Target, a nucleotide-diphospho-sugar transferase from an unclassified Thioclava (possibly a single domain of it): MKKLIRSLQALNGKGRKVTKRAGGRFLIAPAPNLRLDFLLPATGTAPAEDAPPLVISYGTRDGEYDLYAERLRQSCSGEGIASDIDTIPPCGRANACLFKPSFIKFKLLTHNRPVVWVDADAVLTGPIDLPGGGWDVGTLDNSRHAETNPKAALCIAFRPTLGALRFLETWEHLCSEPWLKPGLDHARFNDTRAILVNTYSEIDLTAALSGKLVRDLGKKKEARV

Starting design, an 83-residue minibinder: MKRKDLTEEELEELEEKEMEGMIKYAMKLAEKVSERIAKTGAKQVKPTLSINGVKFPIHPEMGEHGALLLLAAASQVRQLFRR

The predicted pose of the binder on its target:
């Protein structure tokens, strides 16, 4: 009770840095940002940092992204790529985007091995060979323009390291406060890269994914939906 | 049906239902992580649900009653940000 009351008071006391949208009023109720905070584990089984990567993603149950997620899942199966791709409850577009770092963190902690997030509207046409050791986070070749690239969060690899967990927690924190700034998951991902610059190791995934990640295949117009 | 076509009351009802679903999903994820962590002997994981920057302690074992309590708290937070 006291912690809940204090949390409500902190939110109420922040004042609103309202993003000007649709006439400058606070019309978009803050979308709930579901984040599970953990005390970092003291330790456990050593992570399998160089195990084969697991492709992770989600689509929402009530939208075209459920169809996209199934297509991605099938492409992984057809290429012999291990995957853990969920269908999540309907939560609106903004919440679905902002939930991404929390989902990735849970999958990284659950599987204790490298994970590769892939946006649900993509497919894989070949196996993913991540480079060995020495890195925490992998992004696509646009990493040299990370602060302005809205596509940086399209495909992201994480090794089960403390650097990766700190990255995910920071990104998750920025996604949990949508009223503080405009943009969604990819903008906050790039902010996280900037905030944490020189504190983690980042690699470019372009070579590992060259020719293997296909997007915008054009969803067949839904059968006369 | 599009969100823009909903009345404020209809939108509030939809958003509350959506929040309930996502709270339940997040609790399932927390349970899976807690089970894995328990197998390793690591410190107990203490999940906290963050809704719009407001943190609520949760226990995965609370089940549906816990989700309903969190939904009620989340609804109060949303009311603070409505006109």
């Amino acid at each position: 009770m006291k912690k809940l009351i204090r949390s409500l008071q902190a939110l109420n006391g922040k004042g609103r840095k309202v993003t000007k949208r649709a006439g400058g009023r606070f019309l978009i109720a803050p979308a709930p940002n579901l984040r599970l905070d953990f005390l970092l584990p003291a330790t456990g089984t050593a992570p399998a940092e160089d195990a084969p990567p697991l492709v992770i993603s989600y689509g929402t149950r009530d939208g075209e992204y459920d169809l996209y997620a199934e297509r991605l899942r099938q492409s992984c199966s057809g290429e012999g790529i291990a995957s853990d791709i969920d269908t999540i409850p309907p939560c609106g577009r903004a919440n679905a985007c902002l939930f991404k770092p929390s989902f990735i963190k849970f999958k990284l902690l659950t599987h204790n091995r490298p994970v590769v997030w892939v946006d649900a509207d993509a497919v894989l046409t070949g196996p993913i060979d991540l480079p060995g050791g020495g890195w925490d986070v992998g992004t696509l070749d646009n990493s040299r323009h990370a602060e302005t690239n809205p596509k940086a969060a399209l495909c992201i690899a994480f090794r089960p390291t403390l650097g990766a967990l700190r990255f995910l927690e920071t990104w998750e924190h920025l996604c949990s406060e949508p009223w503080l700034k405009p943009g969604l998951d990819h903008a906050r991902f790039n902010d996280t890269r900037a905030i944490l610059v020189n504190t983690y190791s980042e690699i470019d995934l372009t070579a590992a994914l060259s020719g293997k990640l296909v997007r915008d295949l054009g969803k067949k117009k839904e059968a006369r939906v | 049906m599009k969100r823009k076509d909903l009345t404020e009351e209809e939108l509030e009802e939809l958003e509350e239902k959506e929040m309930e679903g996502m709270i339940k999903y997040a609790m399932k994820l927390a349970e899976k992580v807690s089970e894995r962590i328990a197998k390793t002997g690591a410190k107990q994981v203490k999940p906290t649900l963050s809704i719009n920057g407001v943190k609520f302690p949760i226990h995965p074992e609370m089940g549906e009653h816990g989700a309903l309590l969190l939904l009620a708290a989340a609804s109060q937070v949303r009311q603070l940000f409505r006109r």

The site is largely hydrophobic. Binder helix 1 lies along it, with Glu18, Met22 and Tyr25 against the target's Ile88 to Cys91 stretch, and Leu29 and Val33 against the target's helical Phe106. Every structure and binding outcome here is computed, and none is measured. Each mutant is made from, and compared with, the best design so far, called the reference. Mutations always refer to the binder.

## Mutant 1: Glu61Asn

Glu61Asn leaves computed binding about level. This loop position makes no steady target contact as either an acid or an amide, so its charge appears to matter little, although the pose shifts. The starting design remains the reference.

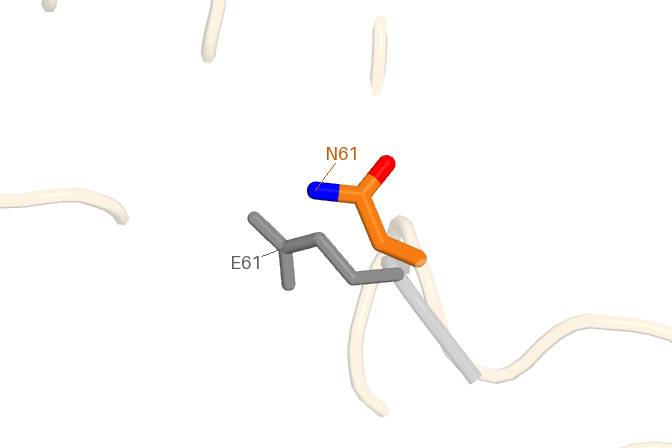
Glu61Asn, with the old binder laid onto the new pose and no target residue near enough to draw; close-ups show old side chains in gray, new ones in orange and target residues in blue. In every panel, a dashed line is a polar contact in that particular model; the description keeps to bonds found in a majority of the models.

## Mutant 2: Leu29Asn and Ser50Arg

With Leu29Asn and Ser50Arg, computed binding goes down sharply, and no reliable pose emerges. Leu29 rests on the target's Phe106 in the reference, while Ser50, in strand 1, has no steady partner. A short amide may cover that ring poorly, or the bulky arginine may interfere. Neither mutation is kept.

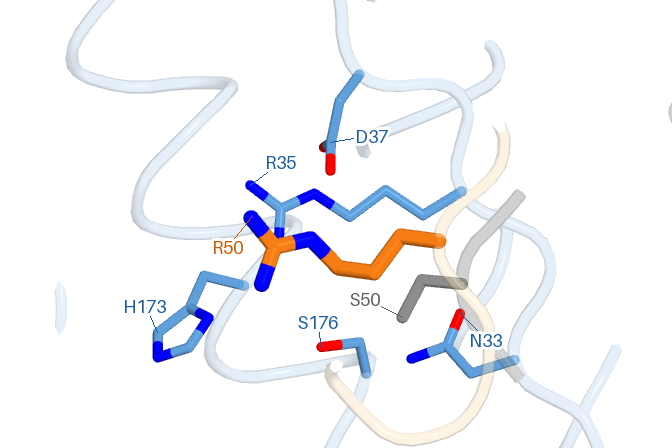
Ser50Arg laid onto the earlier pose, with target Asn33, Arg35 and Asp37.

## Mutant 3: Arg36His and Ala42Leu

Arg36His together with Ala42Leu sends computed binding far down, leaving the pose uncertain. In the reference, Arg36 of helix 1 hydrogen-bonds to the target's Leu109 backbone and lies against Thr110 and Asn112. Histidine may lack the reach, but the change at loop residue Ala42, which has no steady contact, could also contribute. Both are discarded.

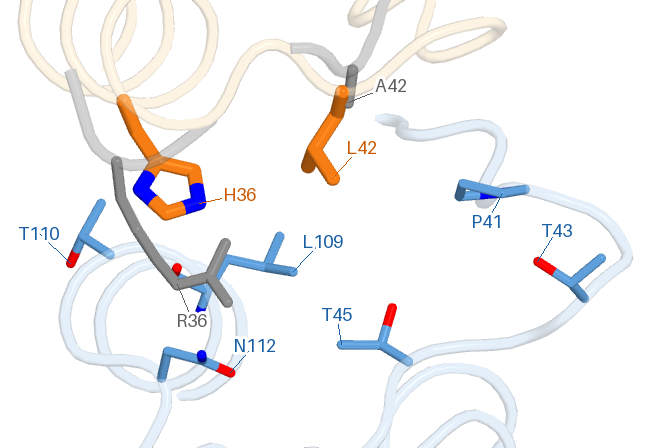
Arg36His and Ala42Leu, with target Pro41, Leu109, Thr110 and Asn112.

## Mutant 4: Gly66Arg

Computed binding goes up with Gly66Arg. Neither residue at this helix 2 position holds a target contact, but the pose shifts: binder Ala26 meets the target's Phe99, and Leu29 reaches Phe103. Binder Glu18 also nears the like-charged target Asp62. Replacing flexible glycine may steady the helix and so improve packing indirectly. This mutant becomes the reference.

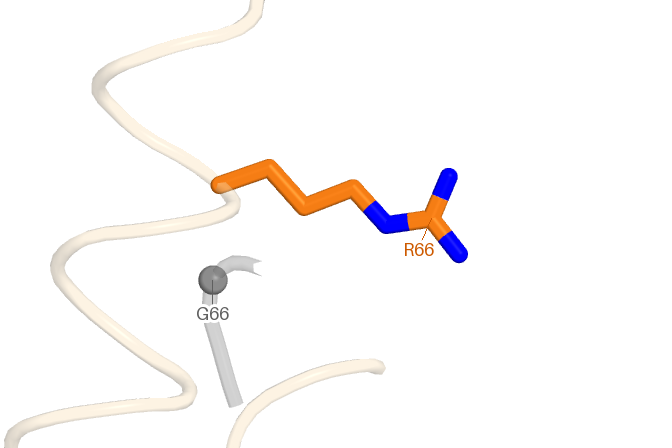
Gly66Arg, with the old binder laid onto the new pose and no target residue within drawing range.

## Mutant 5: Met22Ile and Phe81Ile

The pair Met22Ile and Phe81Ile drives computed binding steeply down, in a different pose. Met22 spans the target's Ile88, Pro89, Cys91 and Phe99, whereas isoleucine retains only Cys91. In helix 2, Phe81 also touches Cys91, and its replacement loses that contact. Short, branched side chains probably fill this patch less well, though the two effects cannot be separated. The reference stands.

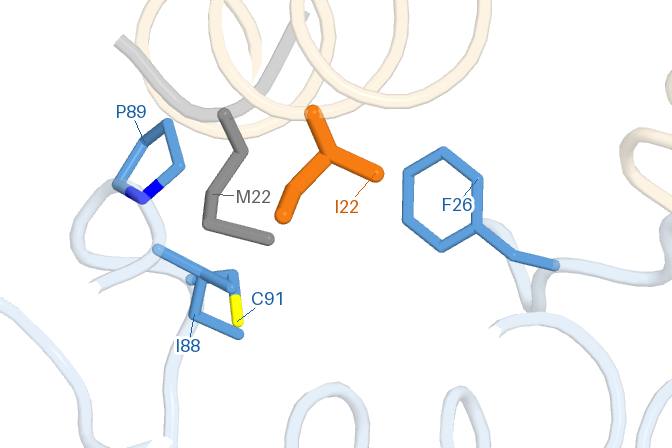
Met22Ile, with the old binder laid onto the new pose, near target Ile88, Pro89 and Cys91.

## Mutant 6: Glu64Leu and Leu80Val

Under Glu64Leu and Leu80Val, both in helix 2, computed binding goes down a long way. Leu80 sits against the target's Leu98 and Phe99, contacts the shorter valine lacks; position 64 has no steady partner either way. As the pose shifts, binder helix 1 gains contacts with target Ile5 and Arg6 but loses some with Ile88, Phe99 and Phe103. The pair is dropped.

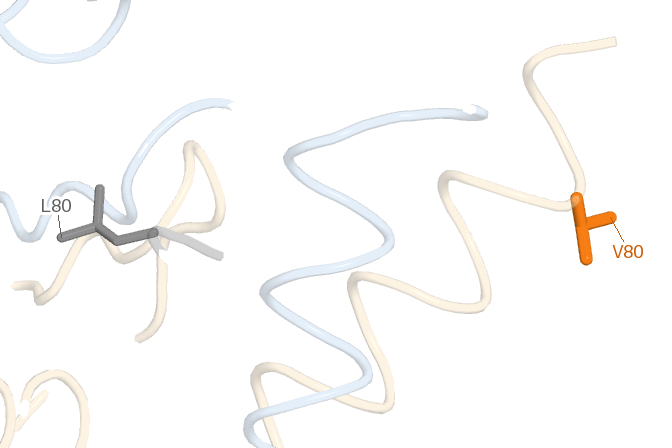
Leu80Val, with the old binder laid onto the new pose and no target residue close enough to show.

## Mutant 7: Leu29Phe

Leu29Phe brings computed binding down heavily, and the model finds no dependable pose. Leu29 now nestles among the target's Phe99, Phe103 and Phe106. Another aromatic ring might seem a natural match, but it is probably too bulky and rigid for the space. Leucine stays.

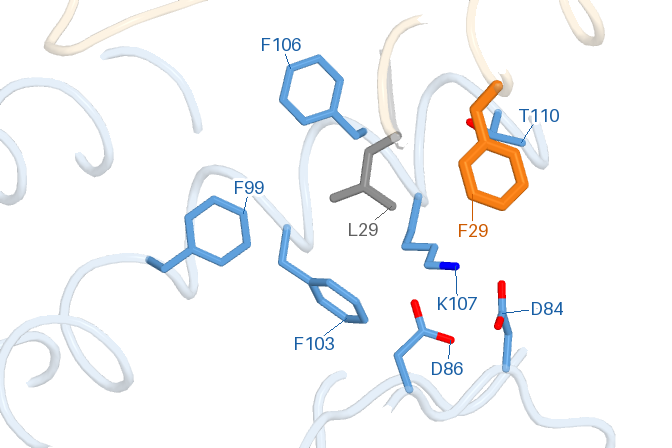
Leu29Phe laid onto the earlier pose, with target Phe99, Phe103 and Phe106.

## Mutant 8: Glu64Leu

With Glu64Leu alone, computed binding goes far down and the pose changes. Neither side chain has a steady target contact, so the contacts offer no explanation. This mutation is enough to produce a large loss, which means mutant 6 cannot be pinned on Leu80Val. Glu64 is retained.

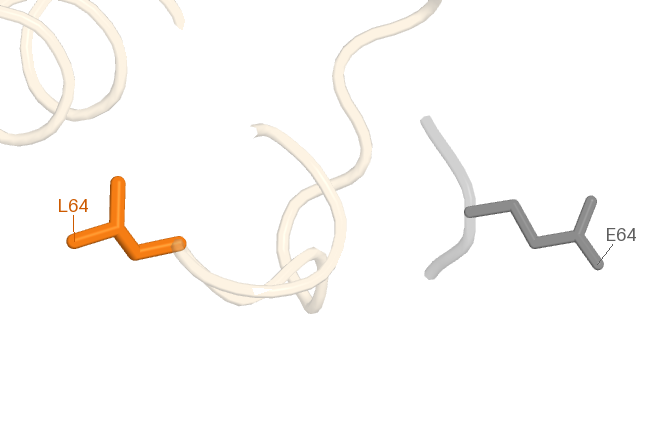
Glu64Leu, with the old binder laid onto the new pose and no target residue near enough to appear.

## Mutant 9: Pro47Ala

Pro47Ala moves computed binding up. In strand 1, proline only grazes the target's Phe38, and alanine only brushes Arg35 and Leu36. Elsewhere, binder Val33 gains a backbone hydrogen bond to target Thr110, and Leu80 meets Asn95. Binder Glu18 leaves target Asp62, while contacts with target Leu34 and Trp179 lapse. Removing proline frees a backbone NH and may let the strand settle better. This is the new reference.

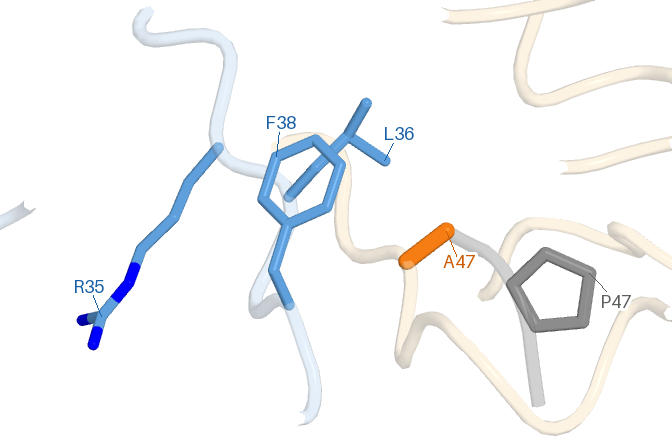
Pro47Ala, with target Arg35, Leu36 and Phe38.

## Mutant 10: Met22Glu and Ala67Tyr

Computed binding goes down sharply for Met22Glu with Ala67Tyr, and no convincing pose remains. Glutamate would put a charge into the nonpolar target patch around Ile88 and Phe99 that methionine fills. Tyrosine could crowd the spot where Ala67, in helix 2, touches the target's Met1. Either might be responsible, and neither is carried forward.

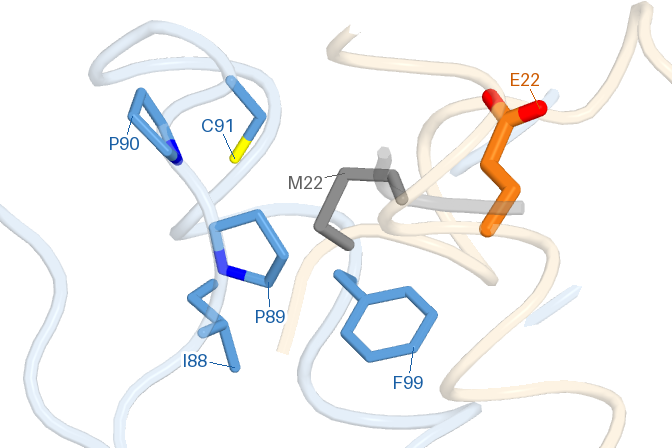
Met22Glu laid onto the earlier pose, with target Ile88, Pro89, Cys91 and Phe99.

## Mutant 11: His59Glu

His59Glu takes computed binding down. The loop position has no steady target contact before or after, yet the pose shifts. Binder Leu29 loses target Phe103, Val45 loses Phe38, and the Val33 hydrogen bond to Thr110 disappears. The cost seems indirect, and the reference is unchanged.

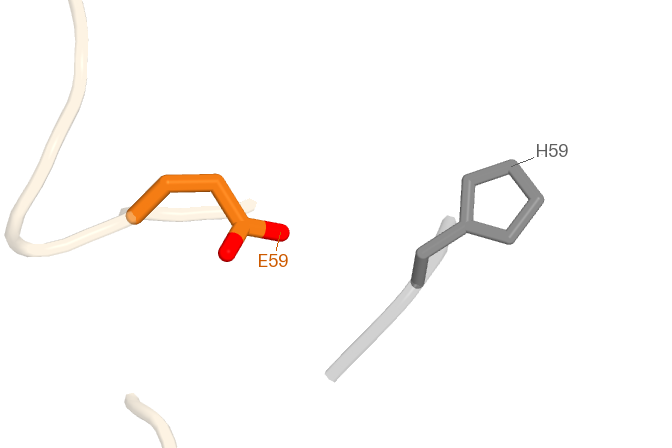
His59Glu, with the old binder laid onto the new pose and no target residue in drawing range.

## Mutant 12: Glu18Asp and Leu70Ile

Combining Glu18Asp with Leu70Ile pushes computed binding far down, without a trustworthy pose. Glu18 lies against the target's Pro90 and Cys91, where aspartate would offer a shorter nonpolar stem. Leu70 has no steady target contact, but isoleucine could disturb helix 2. Both mutations look conservative, and the pair does not reveal which matters. Both are set aside.

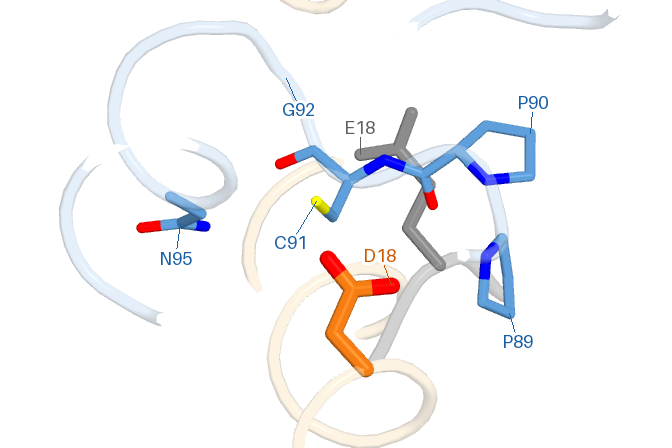
Glu18Asp laid onto the earlier pose, with target Pro89, Pro90 and Cys91.

## Mutant 13: Leu29Gln

For Leu29Gln, computed binding goes down by a wide margin. Glutamine keeps the target's Phe106 but gives up Phe99 and Phe103. In the shifted pose, binder Ala26, Ala30 and Val33 lose contacts along the same target helix. Binder Lys46 and Thr48 gain backbone hydrogen bonds to target Leu39 and Asp37, and Ala47 settles on Phe38, apparently without compensating in this sequence. The reference holds.

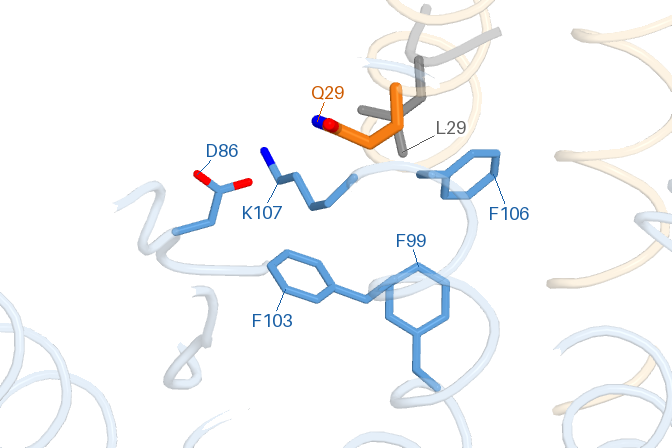
Leu29Gln, with target Phe99, Phe103 and Phe106.

## Mutant 14: Gln44Glu

Gln44Glu makes no appreciable difference to computed binding. Both versions of this loop residue hydrogen-bond to the target's Leu39 backbone to backbone, which plausibly explains why the added charge is tolerated. The reference keeps Gln44.

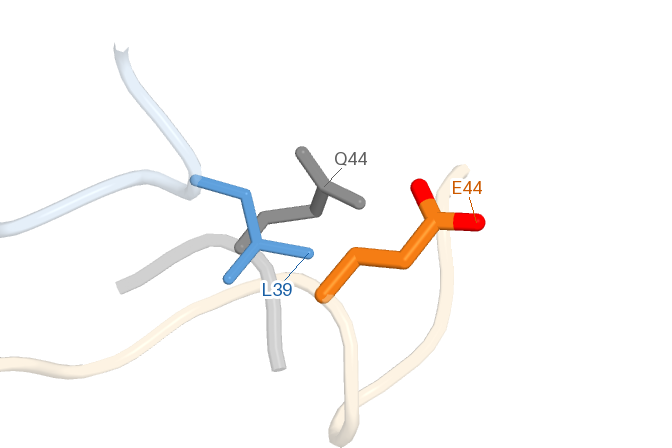
Gln44Glu, with target Leu39.

## Mutant 15: Leu29Gln and Lys46Gln

With Leu29Gln and Lys46Gln, computed binding goes up. Gln29 again touches only the target's Phe106. Loop position 46 trades a backbone hydrogen bond with target Asp37 for one with Leu39, and also packs against Leu39. The pose shifts: binder Thr48 pairs with Asp37, Ala47 meets Phe38 and Ala26 meets Phe106, while Ala30 loses Phe106 and Val33 loses Thr110.

Only Lys46Gln separates this design from mutant 13, so it makes the difference when Gln29 is present; its effect alone is untested. Similar backbone pairing appears in both mutants, so the benefit may come from the Leu39 packing or from removing lysine's charge. Both mutations are kept.

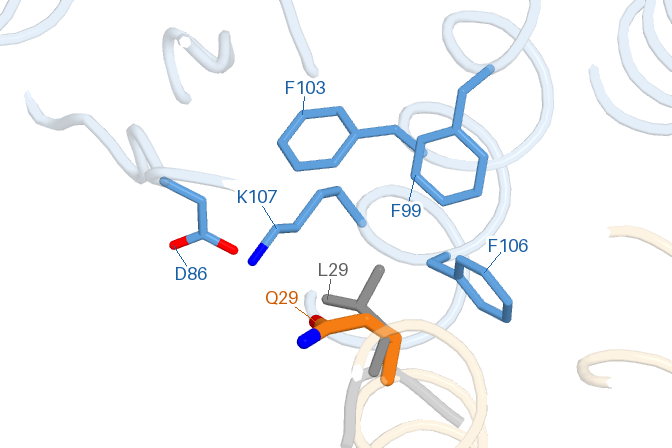
Leu29Gln, with target Asp86, Phe99, Phe103 and Phe106.

## The final design

Mutant 15 is the best overall, carrying Leu29Gln, Lys46Gln, Pro47Ala and Gly66Arg. Its computed binding is far above that of the start, and its interface is predicted with confidence.

Final sequence: MKRKDLTEEELEELEEKEMEGMIKYAMKQAEKVSERIAKTGAKQVQATLSINGVKFPIHPEMGEHRALLLLAAASQVRQLFRR

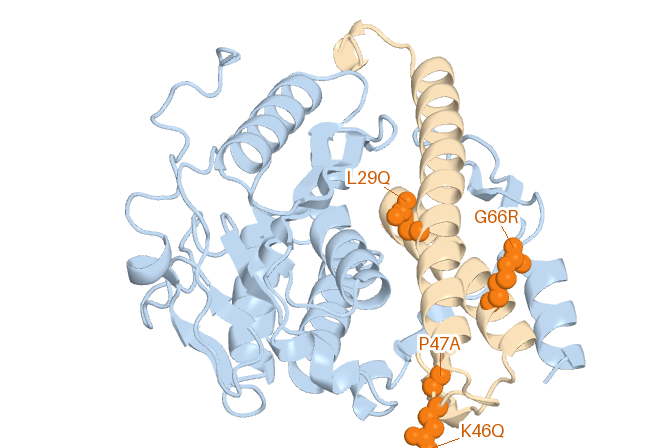
The final complex, with the target in pale blue, the binder in pale orange and side chains that differ from the start as orange spheres.

## What this target wants

The predictions favor broad nonpolar cover of the target's Ile88 to Cys91 stretch, Leu98 and Phe99. The binder supplies it with flexible Met22, aromatic Tyr25 and Phe81, Leu80 and the long stem of Glu18. Tyr25 also hydrogen-bonds to target Asp86. Further along, binder Ala26, Gln29 and Val33 cover Phe106, and the long Arg36 reaches Thr110 and Asn112. Position 29 accepts leucine, or glutamine when accompanied by Gln46.

The models also favor backbone pairing of binder Gln46, Thr48, Ser50 and Asn52 with the target's Asn33 to Leu39 segment, with alanine preferred to proline at 47. Helix 2 adds Leu68 and Leu69 against target Leu36, and does better with arginine than glycine at 66.

The predictions argue against phenylalanine at 29, glutamine there alongside Lys46, leucine at 64 and glutamate at 59. Shortening residues 18, 22 or 36, or charging 22, is also suspect, though these were tested only in pairs. Even positions without a steady target contact can move the pose and change computed binding.